The target is a DUF5085 family protein from Eubacteriales. Its binding site combines a helical face, bearing both hydrophobic and charged side chains, with neighboring strands and loops rich in aromatic residues.

Target sequence: MEIIEKQYLSVESLLSYRTRSTYSKLDKLIEHILESLKFLEMERTGNIIFSLKENTYGTDETILDLEFFVPVSKEFKSNEFYVYKPQLMLFNAVRARHSGTYDTLKNSRKKMQTYLSRKCYQPITDFYYYINNSNLVDIYVGINGNIV

The binder is a 76-residue miniprotein that meets this site with its first and third helices.

Starting sequence: QNIKVNPGSPNVKYSYFLVLYQAVKMAGAKGAGKLLERLQEAAEDPNVSDEEFEKIFQETLAELKKQLEKERAAAQ

Computed backbone of the complex, before any changes:
């Protein structure tokens, strides 16, 4: 897995949506989000990004608390379901390129975390998952640079 | 007729229902309540498998698209 430093992520005009899923259902969830957004007559203008947090909720199955960021063609007034965010910006990021399915993302994230630890880099943002396609996800994390 | 929504449910079928429900509500489809109510009941029913739910979801989606098209044409 290729890991690259000094990366920049900048995306503007985002629809933010929070939901829950499992790793095995993530591909279907993304499909449903895209289908449902067509009702809003908004044009998606770029690749979808998401962040996740793992939680068991007292069960054996890992539940993902997700935030999706969908680039959209126009600004809208935020409500209790869809939040407009003007931008998502990481100025100094490490990027790992994940080649595989969504249910193997955890393995790539762990390798990336090991890399950060070896370099003594402190993550200062969540991990962001930039979807190029269902088998190619770029994982970004903002860092505080080199801490001696 | 207002549909009660539980956004904290760990049930993944319910997450699929909520995505569609919220989009339809924001789009302003006034005649969608019965369709959304039936989808919600399917999402909450433990006897409905994920595969059965997907069929119901796709059927409901198609019906909602037709309903919204009808409402928009009537508003012209």
């Amino acid at each position: 897995m290729e890991i690259i430093e000094k990366q920049y992520l900048s995306v503007e005009s985002l629809l933010s949506y929070r939901t829950r899923s499992t790793y095995s259902k993530l591909d279907k969830l993304i499909e449903h989000i895209l289908e449902s957004l067509k009702f809003l007559e908004m044009e998606r203008t770029g690749n979808i990004i998401f962040s996740l947090k793992e939680n068991t909720y007292g069960t054996d199955e890992t539940i993902l608390d997700l935030e999706f960021f969908v680039p959209v063609s126009k600004e809208f007034k935020s409500n209790e379901f869809y939040v407009y965010k003007p931008q998502l910006m990481l100025f100094n990021a490490v990027r790992a390129r994940h080649s595989g399915t969504y249910d193997t993302l955890k393995n790539s994230r762990k390798k990336m975390q090991t890399y950060l630890s070896r370099k003594c880099y402190q993550p200062i943002t969540d991990f962001y998952y930039y979807i190029n396609n269902s088998n190619l996800v770029d994982i970004y994390v903002g860092i505080n640079g080199n801490i001696v | 007729q207002n549909i009660k929504v539980n956004p904290g449910s760990p049930n993944v079928k319910y997450s699929y229902f909520l995505v569609l429900y919220q989009a339809v509500k924001m789009a302003g489809a006034k005649g969608a309540g019965k369709l959304l109510e039936r989808l919600q009941e399917a999402a909450e029913d433990p006897n409905v498998s994920d595969e059965e739910f997907e069929k119901i979801f796709q059927e409901t989606l198609a019906e909602l698209k037709k309903q919204l098209e009808k409402e928009r044409a009537a508003a012209q």

All structures and binding effects here are computed, and only experiments could confirm them. Each candidate is made from and compared with the parent, the best design so far.

Q: Binder Gly8, in a loop, has no steady target contact, while Ala27 in helix 1 rests against target Phe39. What do Gly8Asp and Ala27Val do together?

A: Predicted binding is essentially unchanged, and neither is kept. Asp8 makes a backbone hydrogen bond to target Arg20, and Val27 reaches Leu40 as well as Phe39, but the added contacts bring no evident benefit.

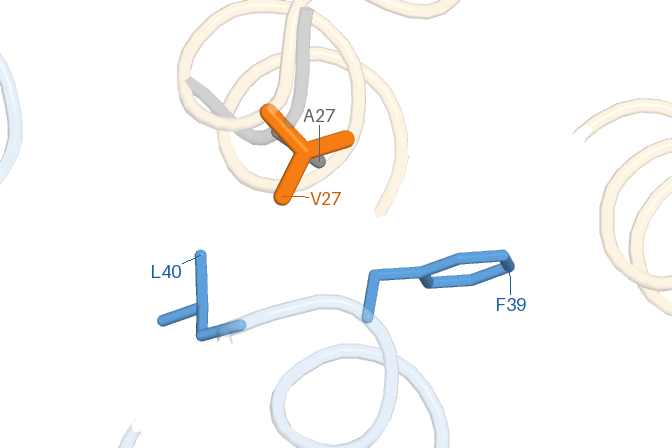
Ala27Val beside target Phe39 and Leu40, with the old side chain gray, the new one orange and target residues blue. Throughout, dashed lines are the polar contacts of just the one model drawn; only those that persist from model to model count as bonds in the text.

Q: Binder Gln22 in helix 1 hydrogen-bonds to target Tyr17 and lies against it and Phe81; Ala62 in helix 3 has no steady contact. How does Gln22Met with Ala62Glu fare?

A: The candidate is about as likely to bind, by the model, so the parent stays. Met22 trades target Tyr17 for Tyr82, perhaps an even exchange, and Glu62 finds no partner.

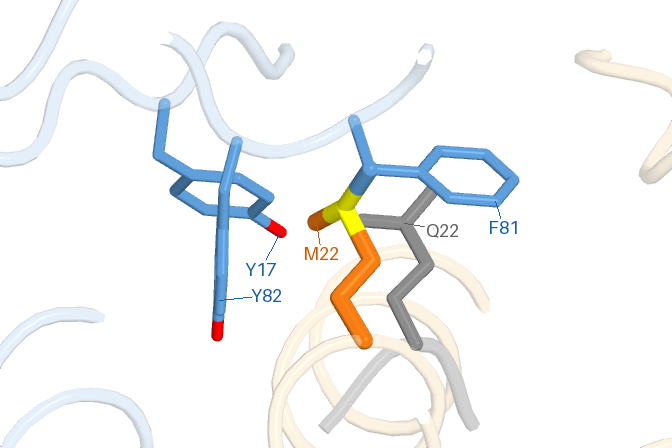
Gln22Met among target Tyr17, Phe81 and Tyr82.

Q: Binder Ser15 in helix 1 hydrogen-bonds to the backbone of target Arg20. What follows from Ser15Gln?

A: Predicted binding is greatly improved, and the mutation is carried forward. Gln15 hydrogen-bonds to target Thr19 and lies along Arg20, while binder Tyr16 gains a hydrogen bond to the backbone of target Lys25. The longer polar side chain probably spans the gap to this strand better.

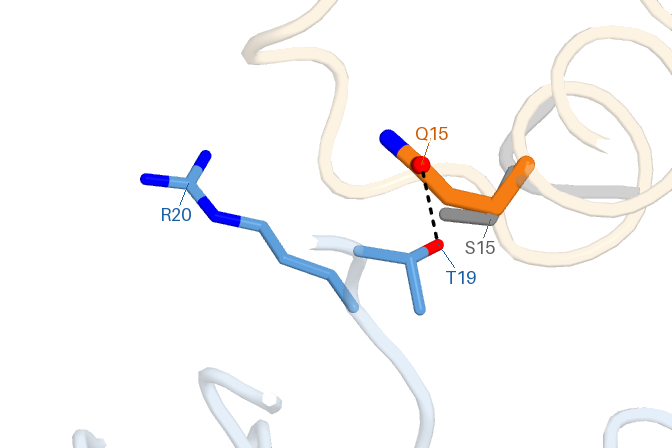
Ser15Gln beside target Thr19 and Arg20.

Q: Binder Leu20 in helix 1 touches target Ser36 and Phe39. Glu54 in helix 3 forms a salt bridge with target Lys28 and a hydrogen bond with His32. What about Leu20Ala with Glu54Trp?

A: The pair is expected to reduce affinity sharply and is dropped. No reliable bound structure emerges. Losing leucine's hydrophobic bulk is a plausible cause, but this candidate cannot separate the mutations.

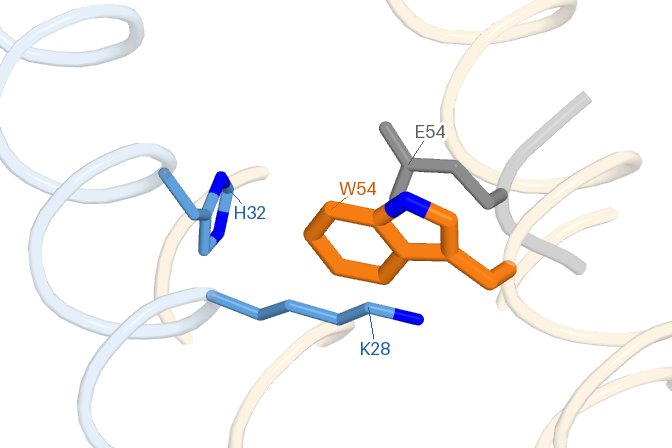
Glu54Trp with target Lys28 and His32.

Q: Binder Arg72 in helix 3 forms a salt bridge with target Glu41 and hydrogen-bonds to the Phe39 backbone. What does Arg72Glu do?

A: Predicted binding is reduced, so Arg72 stays. Glu72 holds no steady contact, likely because the charge reversal replaces attraction to target Glu41 with repulsion.

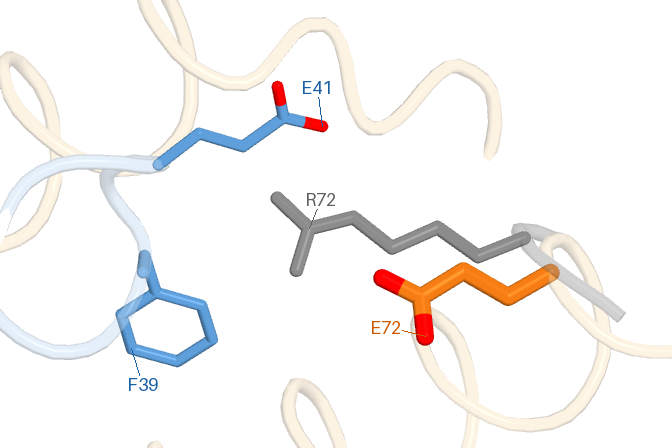
Arg72Glu near target Phe39 and Glu41.

Q: Binder Tyr16 in helix 1 sits against target Lys28, Leu29 and His32 and hydrogen-bonds to the Lys25 backbone. How does Tyr16His compare?

A: This candidate is more likely to bind, by the model, and becomes the parent. His16 keeps the three packing partners but hydrogen-bonds to target His32 instead. Its smaller ring, able to donate or accept a hydrogen bond, may fit this stretch of helix better.

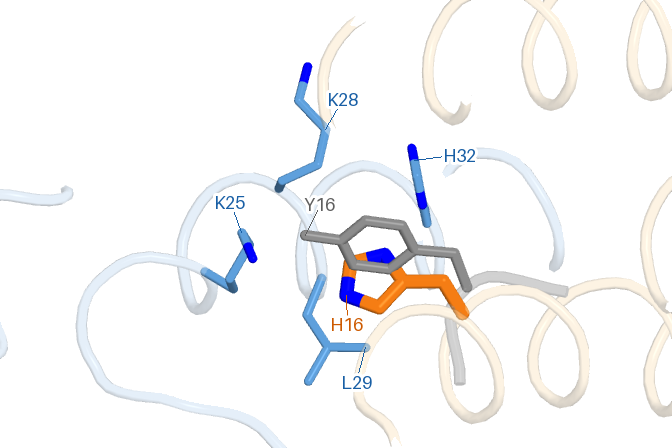
Tyr16His with target Lys25, Lys28, Leu29 and His32.

Q: Binder Leu64 in helix 3 leans on target Phe39. What is the effect of Leu64Ile?

A: Expected affinity stays about level, and Leu64 is retained. Ile64 also meets Phe39, suggesting that either hydrophobic shape serves.

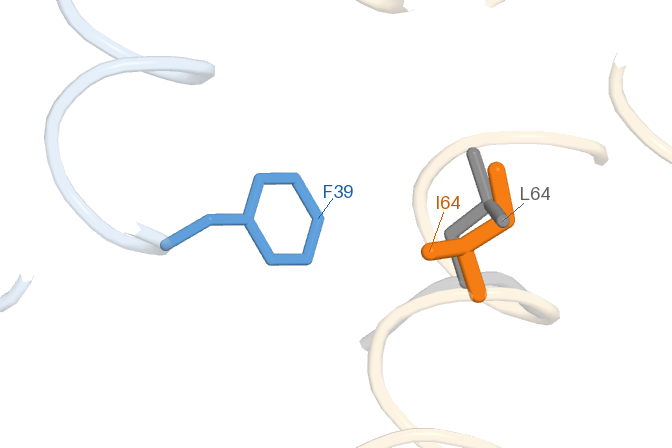
Leu64Ile beside target Phe39.

Q: Binder Val24 contacts target Phe39 from helix 1. What happens with Val24Trp?

A: Predicted binding is practically unchanged, and the mutation is set aside. Trp24 still touches only Phe39, so the large ring apparently adds little useful packing.

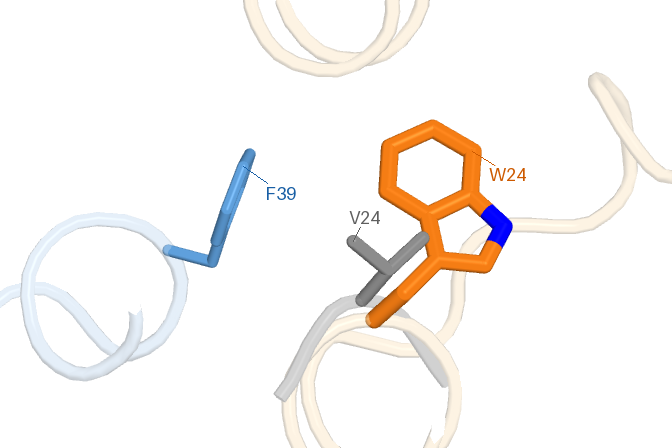
Val24Trp beside target Phe39.

Q: Binder His16 contacts target Lys28, Leu29 and His32, and Leu61 in helix 3 touches target Glu35 and Phe39. What comes of His16Tyr with Leu61Phe?

A: The model rates this candidate less likely to bind, and the parent stands. Phe61 keeps leucine's partners, while Tyr16 exchanges the hydrogen bond to target His32 for one to the Lys25 backbone. Undoing Tyr16His could account for the loss, leaving Phe61's own effect uncertain.

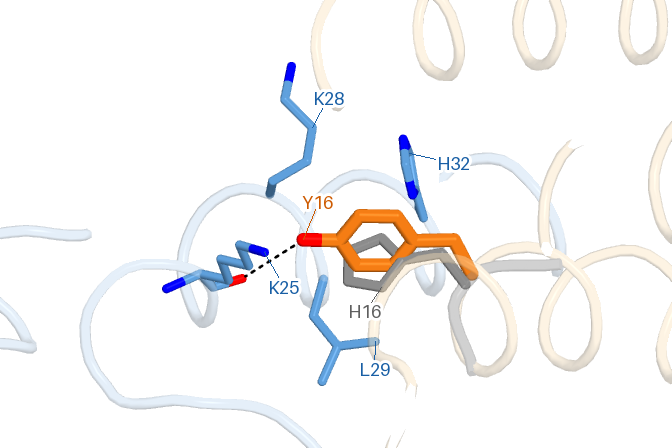
His16Tyr with target Lys25, Lys28, Leu29 and His32.

Q: Binder Glu54 pairs with target Lys28 and His32 while lying near the like-charged Glu31. How does Glu54Asp fare?

A: It is expected to reduce affinity and is not kept. Asp54 has the same charge on a shorter side chain and makes the same contacts, so these do not explain the result. Farther away, binder Arg72 loses its hydrogen bond to the backbone of target Phe39.

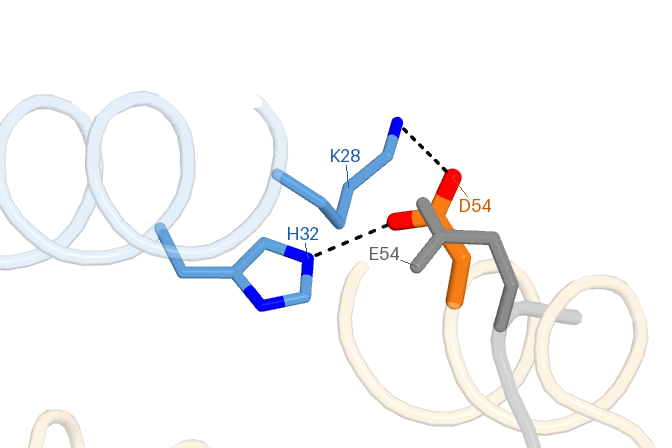
Glu54Asp with target Lys28 and His32.

Q: Binder Leu20 and, from helix 3, Leu68 both touch target Phe39. What do Leu20Phe and Leu68Tyr do?

A: Predicted binding is greatly reduced, and both leucines stay. Phe20 leaves target Phe39 for His32, Glu35 and Ser36, while Tyr68 touches Phe39 and Glu41. The larger rings may disturb the fit along the target helix, though neither can be blamed alone.

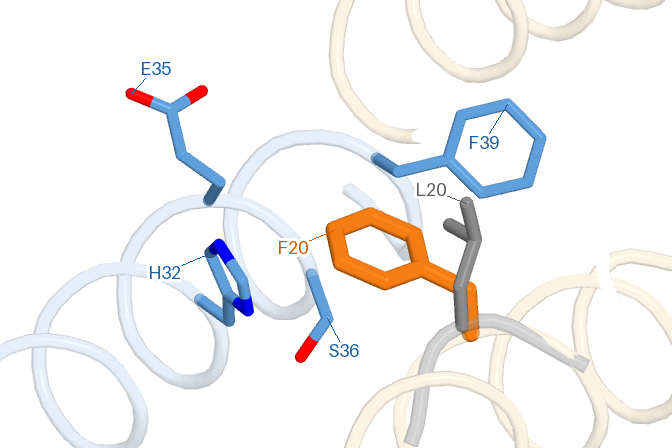
Leu20Phe with target His32, Glu35, Ser36 and Phe39.

Q: Binder Leu20 rests on target Phe39, and its neighbor Tyr21 only grazes target Phe81. What about Leu20Ser with Tyr21Ile?

A: By the model, this candidate is far less likely to bind, and it is discarded. It cannot be placed on the target with confidence. A small polar serine may be a poor substitute beside Phe39, although Ile21 could also contribute.

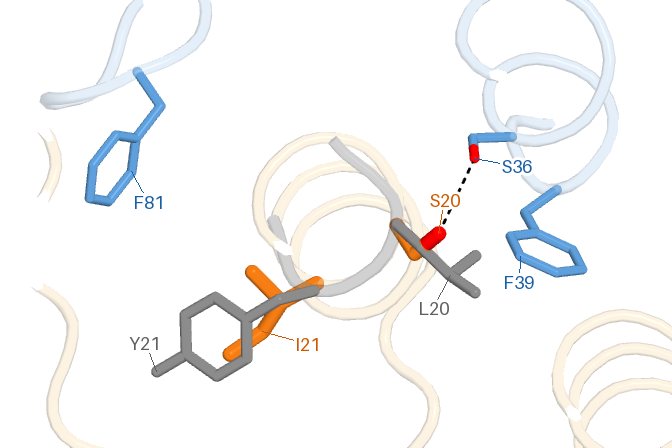
Leu20Ser and Tyr21Ile with target Ser36, Phe39 and Phe81.

Q: Binder Val19 in helix 1 touches target Tyr17 and Ile33, with a backbone hydrogen bond to Tyr17; Leu20 meets target Phe39. What follows from Val19Ile with Leu20Arg?

A: A large reduction in affinity is expected, so the parent remains. The model settles on no convincing complex. Placing a charge in a hydrophobic patch is a possible cause, and the steep losses so far all share the replacement of Leu20, though always with a second mutation.

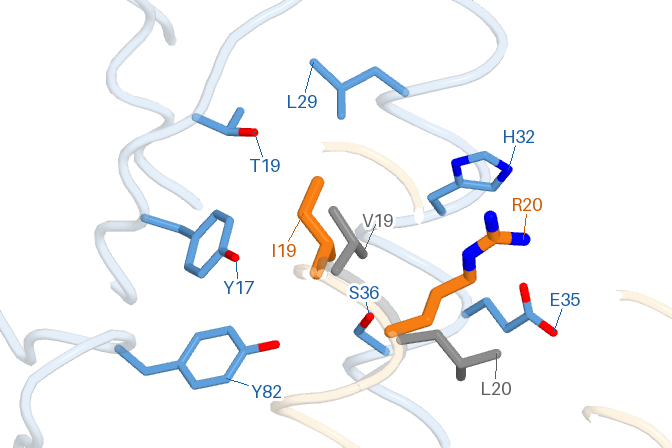
Val19Ile and Leu20Arg amid target residues including Tyr17, His32, Glu35 and Ser36.

Q: Binder Gln22 contacts target Tyr17 and Phe81, while Ala29, in the loop after helix 1, has no steady partner. How does Gln22Ser with Ala29Met compare?

A: The pair is expected to enhance affinity, and both are carried forward. Ser22 lies against target Phe81 and Tyr82, and Met29 reaches Phe39. Binder Leu18 gains a backbone hydrogen bond to target Tyr17, and binder Ala23 meets Phe39 as Leu20 loses that contact. A smaller residue 22 may let helix 1 settle differently while methionine adds hydrophobic contact.

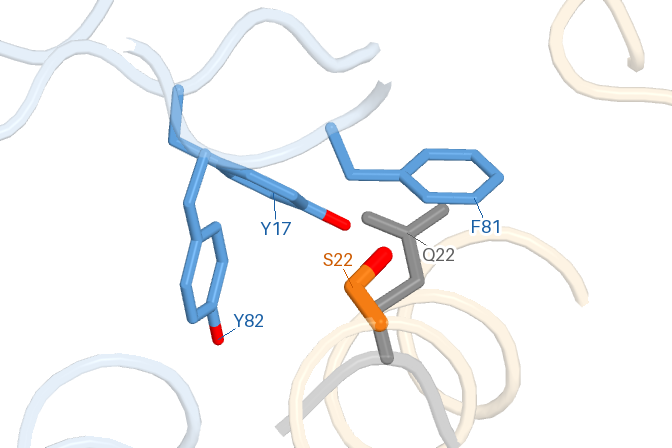
Gln22Ser among target Tyr17, Phe81 and Tyr82.

Q: Binder Ser22 now touches target Phe81 and Tyr82. What does Ser22Met do?

A: Predicted binding is reduced, and Ser22 stays. Met22 contacts target Tyr17 and Phe81, but binder Leu18 loses its hydrogen bond to Tyr17. Since methionine and glutamine look similar in the earlier comparison, serine's small size probably helps here.

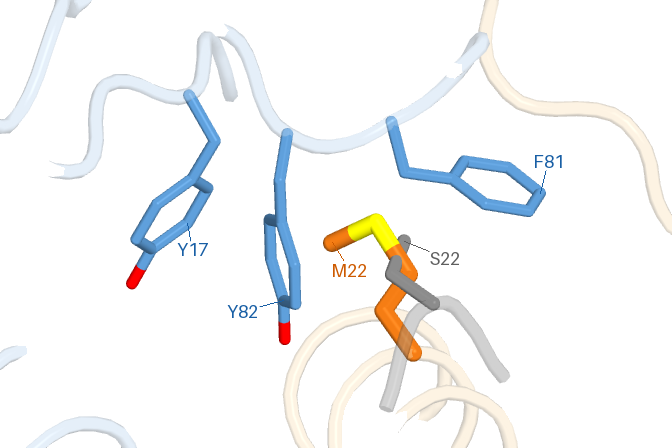
Ser22Met among target Tyr17, Phe81 and Tyr82.

Q: Binder Glu54 still bonds with target Lys28 and His32, close to Glu31. What happens with Glu54Trp alone?

A: The candidate is about as likely to bind, by the model, and Glu54 is retained. Trp54 lies across target Lys25, Lys28 and His32; broader packing and relief from Glu31 repulsion may offset the lost polar bonds. This points to Leu20Ala in the earlier paired loss, although the parent differs.

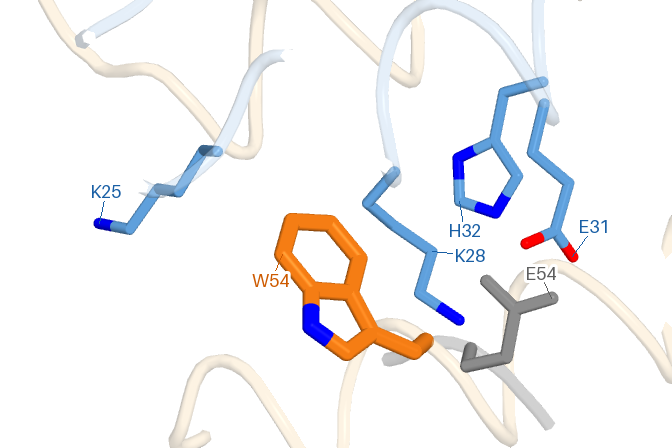
Glu54Trp with target Lys25, Lys28, Glu31 and His32.

Q: In helix 1, binder Lys25 just brushes target Asn79, and Ala27 lightly touches target Phe39 and Leu40. What comes of Lys25Ala with Ala27Ile?

A: Predicted binding is reduced, and neither is adopted. Ala25 meets target Phe81, and Ile27 sits more firmly on Phe39 and Leu40, so the contacts offer no clear explanation.

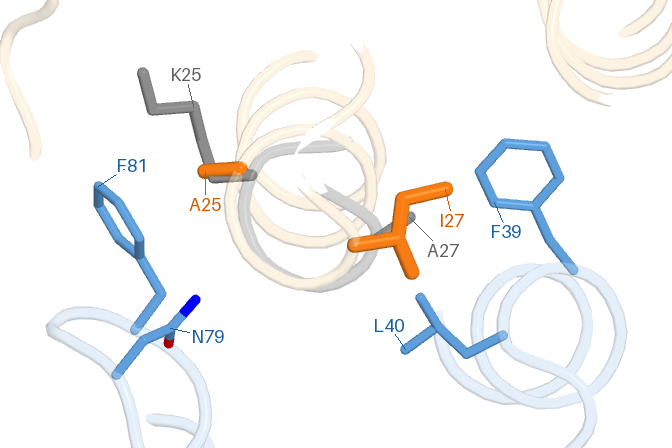
Ala27Ile and Lys25Ala with target Phe39, Leu40, Asn79 and Phe81.

The best design overall carries Ser15Gln, Tyr16His, Gln22Ser and Ala29Met, and its predicted binding is greatly improved over the start.

Final sequence: QNIKVNPGSPNVKYQHFLVLYSAVKMAGMKGAGKLLERLQEAAEDPNVSDEEFEKIFQETLAELKKQLEKERAAAQ

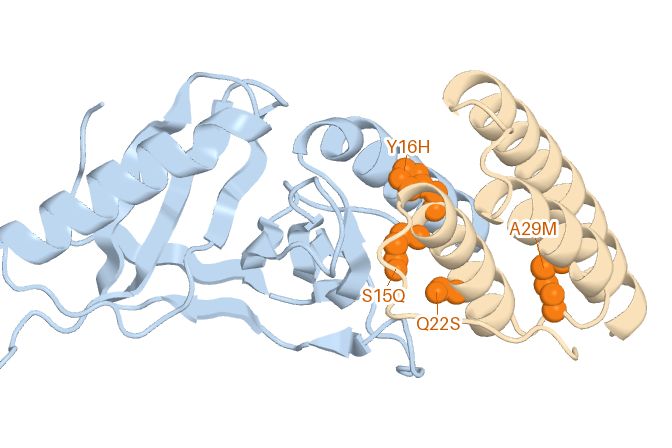
The final complex, with the target pale blue, the binder pale orange and side chains that differ from the start as orange spheres.

Against this target, the predictions favor well-sized polar side chains on binder helix 1: above all glutamine at 15 for target Thr19 and Arg20, then histidine at 16 for His32 and a small serine at 22 beside Phe81 and Tyr82. The favored design also covers target Phe39 with hydrophobic binder residues Ala23, Met29, Leu61, Leu64 and Leu68, while binder Val19 and Met26 fill adjoining nonpolar patches. Position 72 is best left positive, opposite target Glu41, and position 54 accepts glutamate or tryptophan.

The predictions argue against glutamate at 72, aspartate at 54 and replacing Leu20, although the Leu20 evidence comes from paired mutations and that residue has no steady target contact in the final model. Extra bulk at binder positions 24 and 27 brings no predicted gain in these candidates, even where it adds contacts.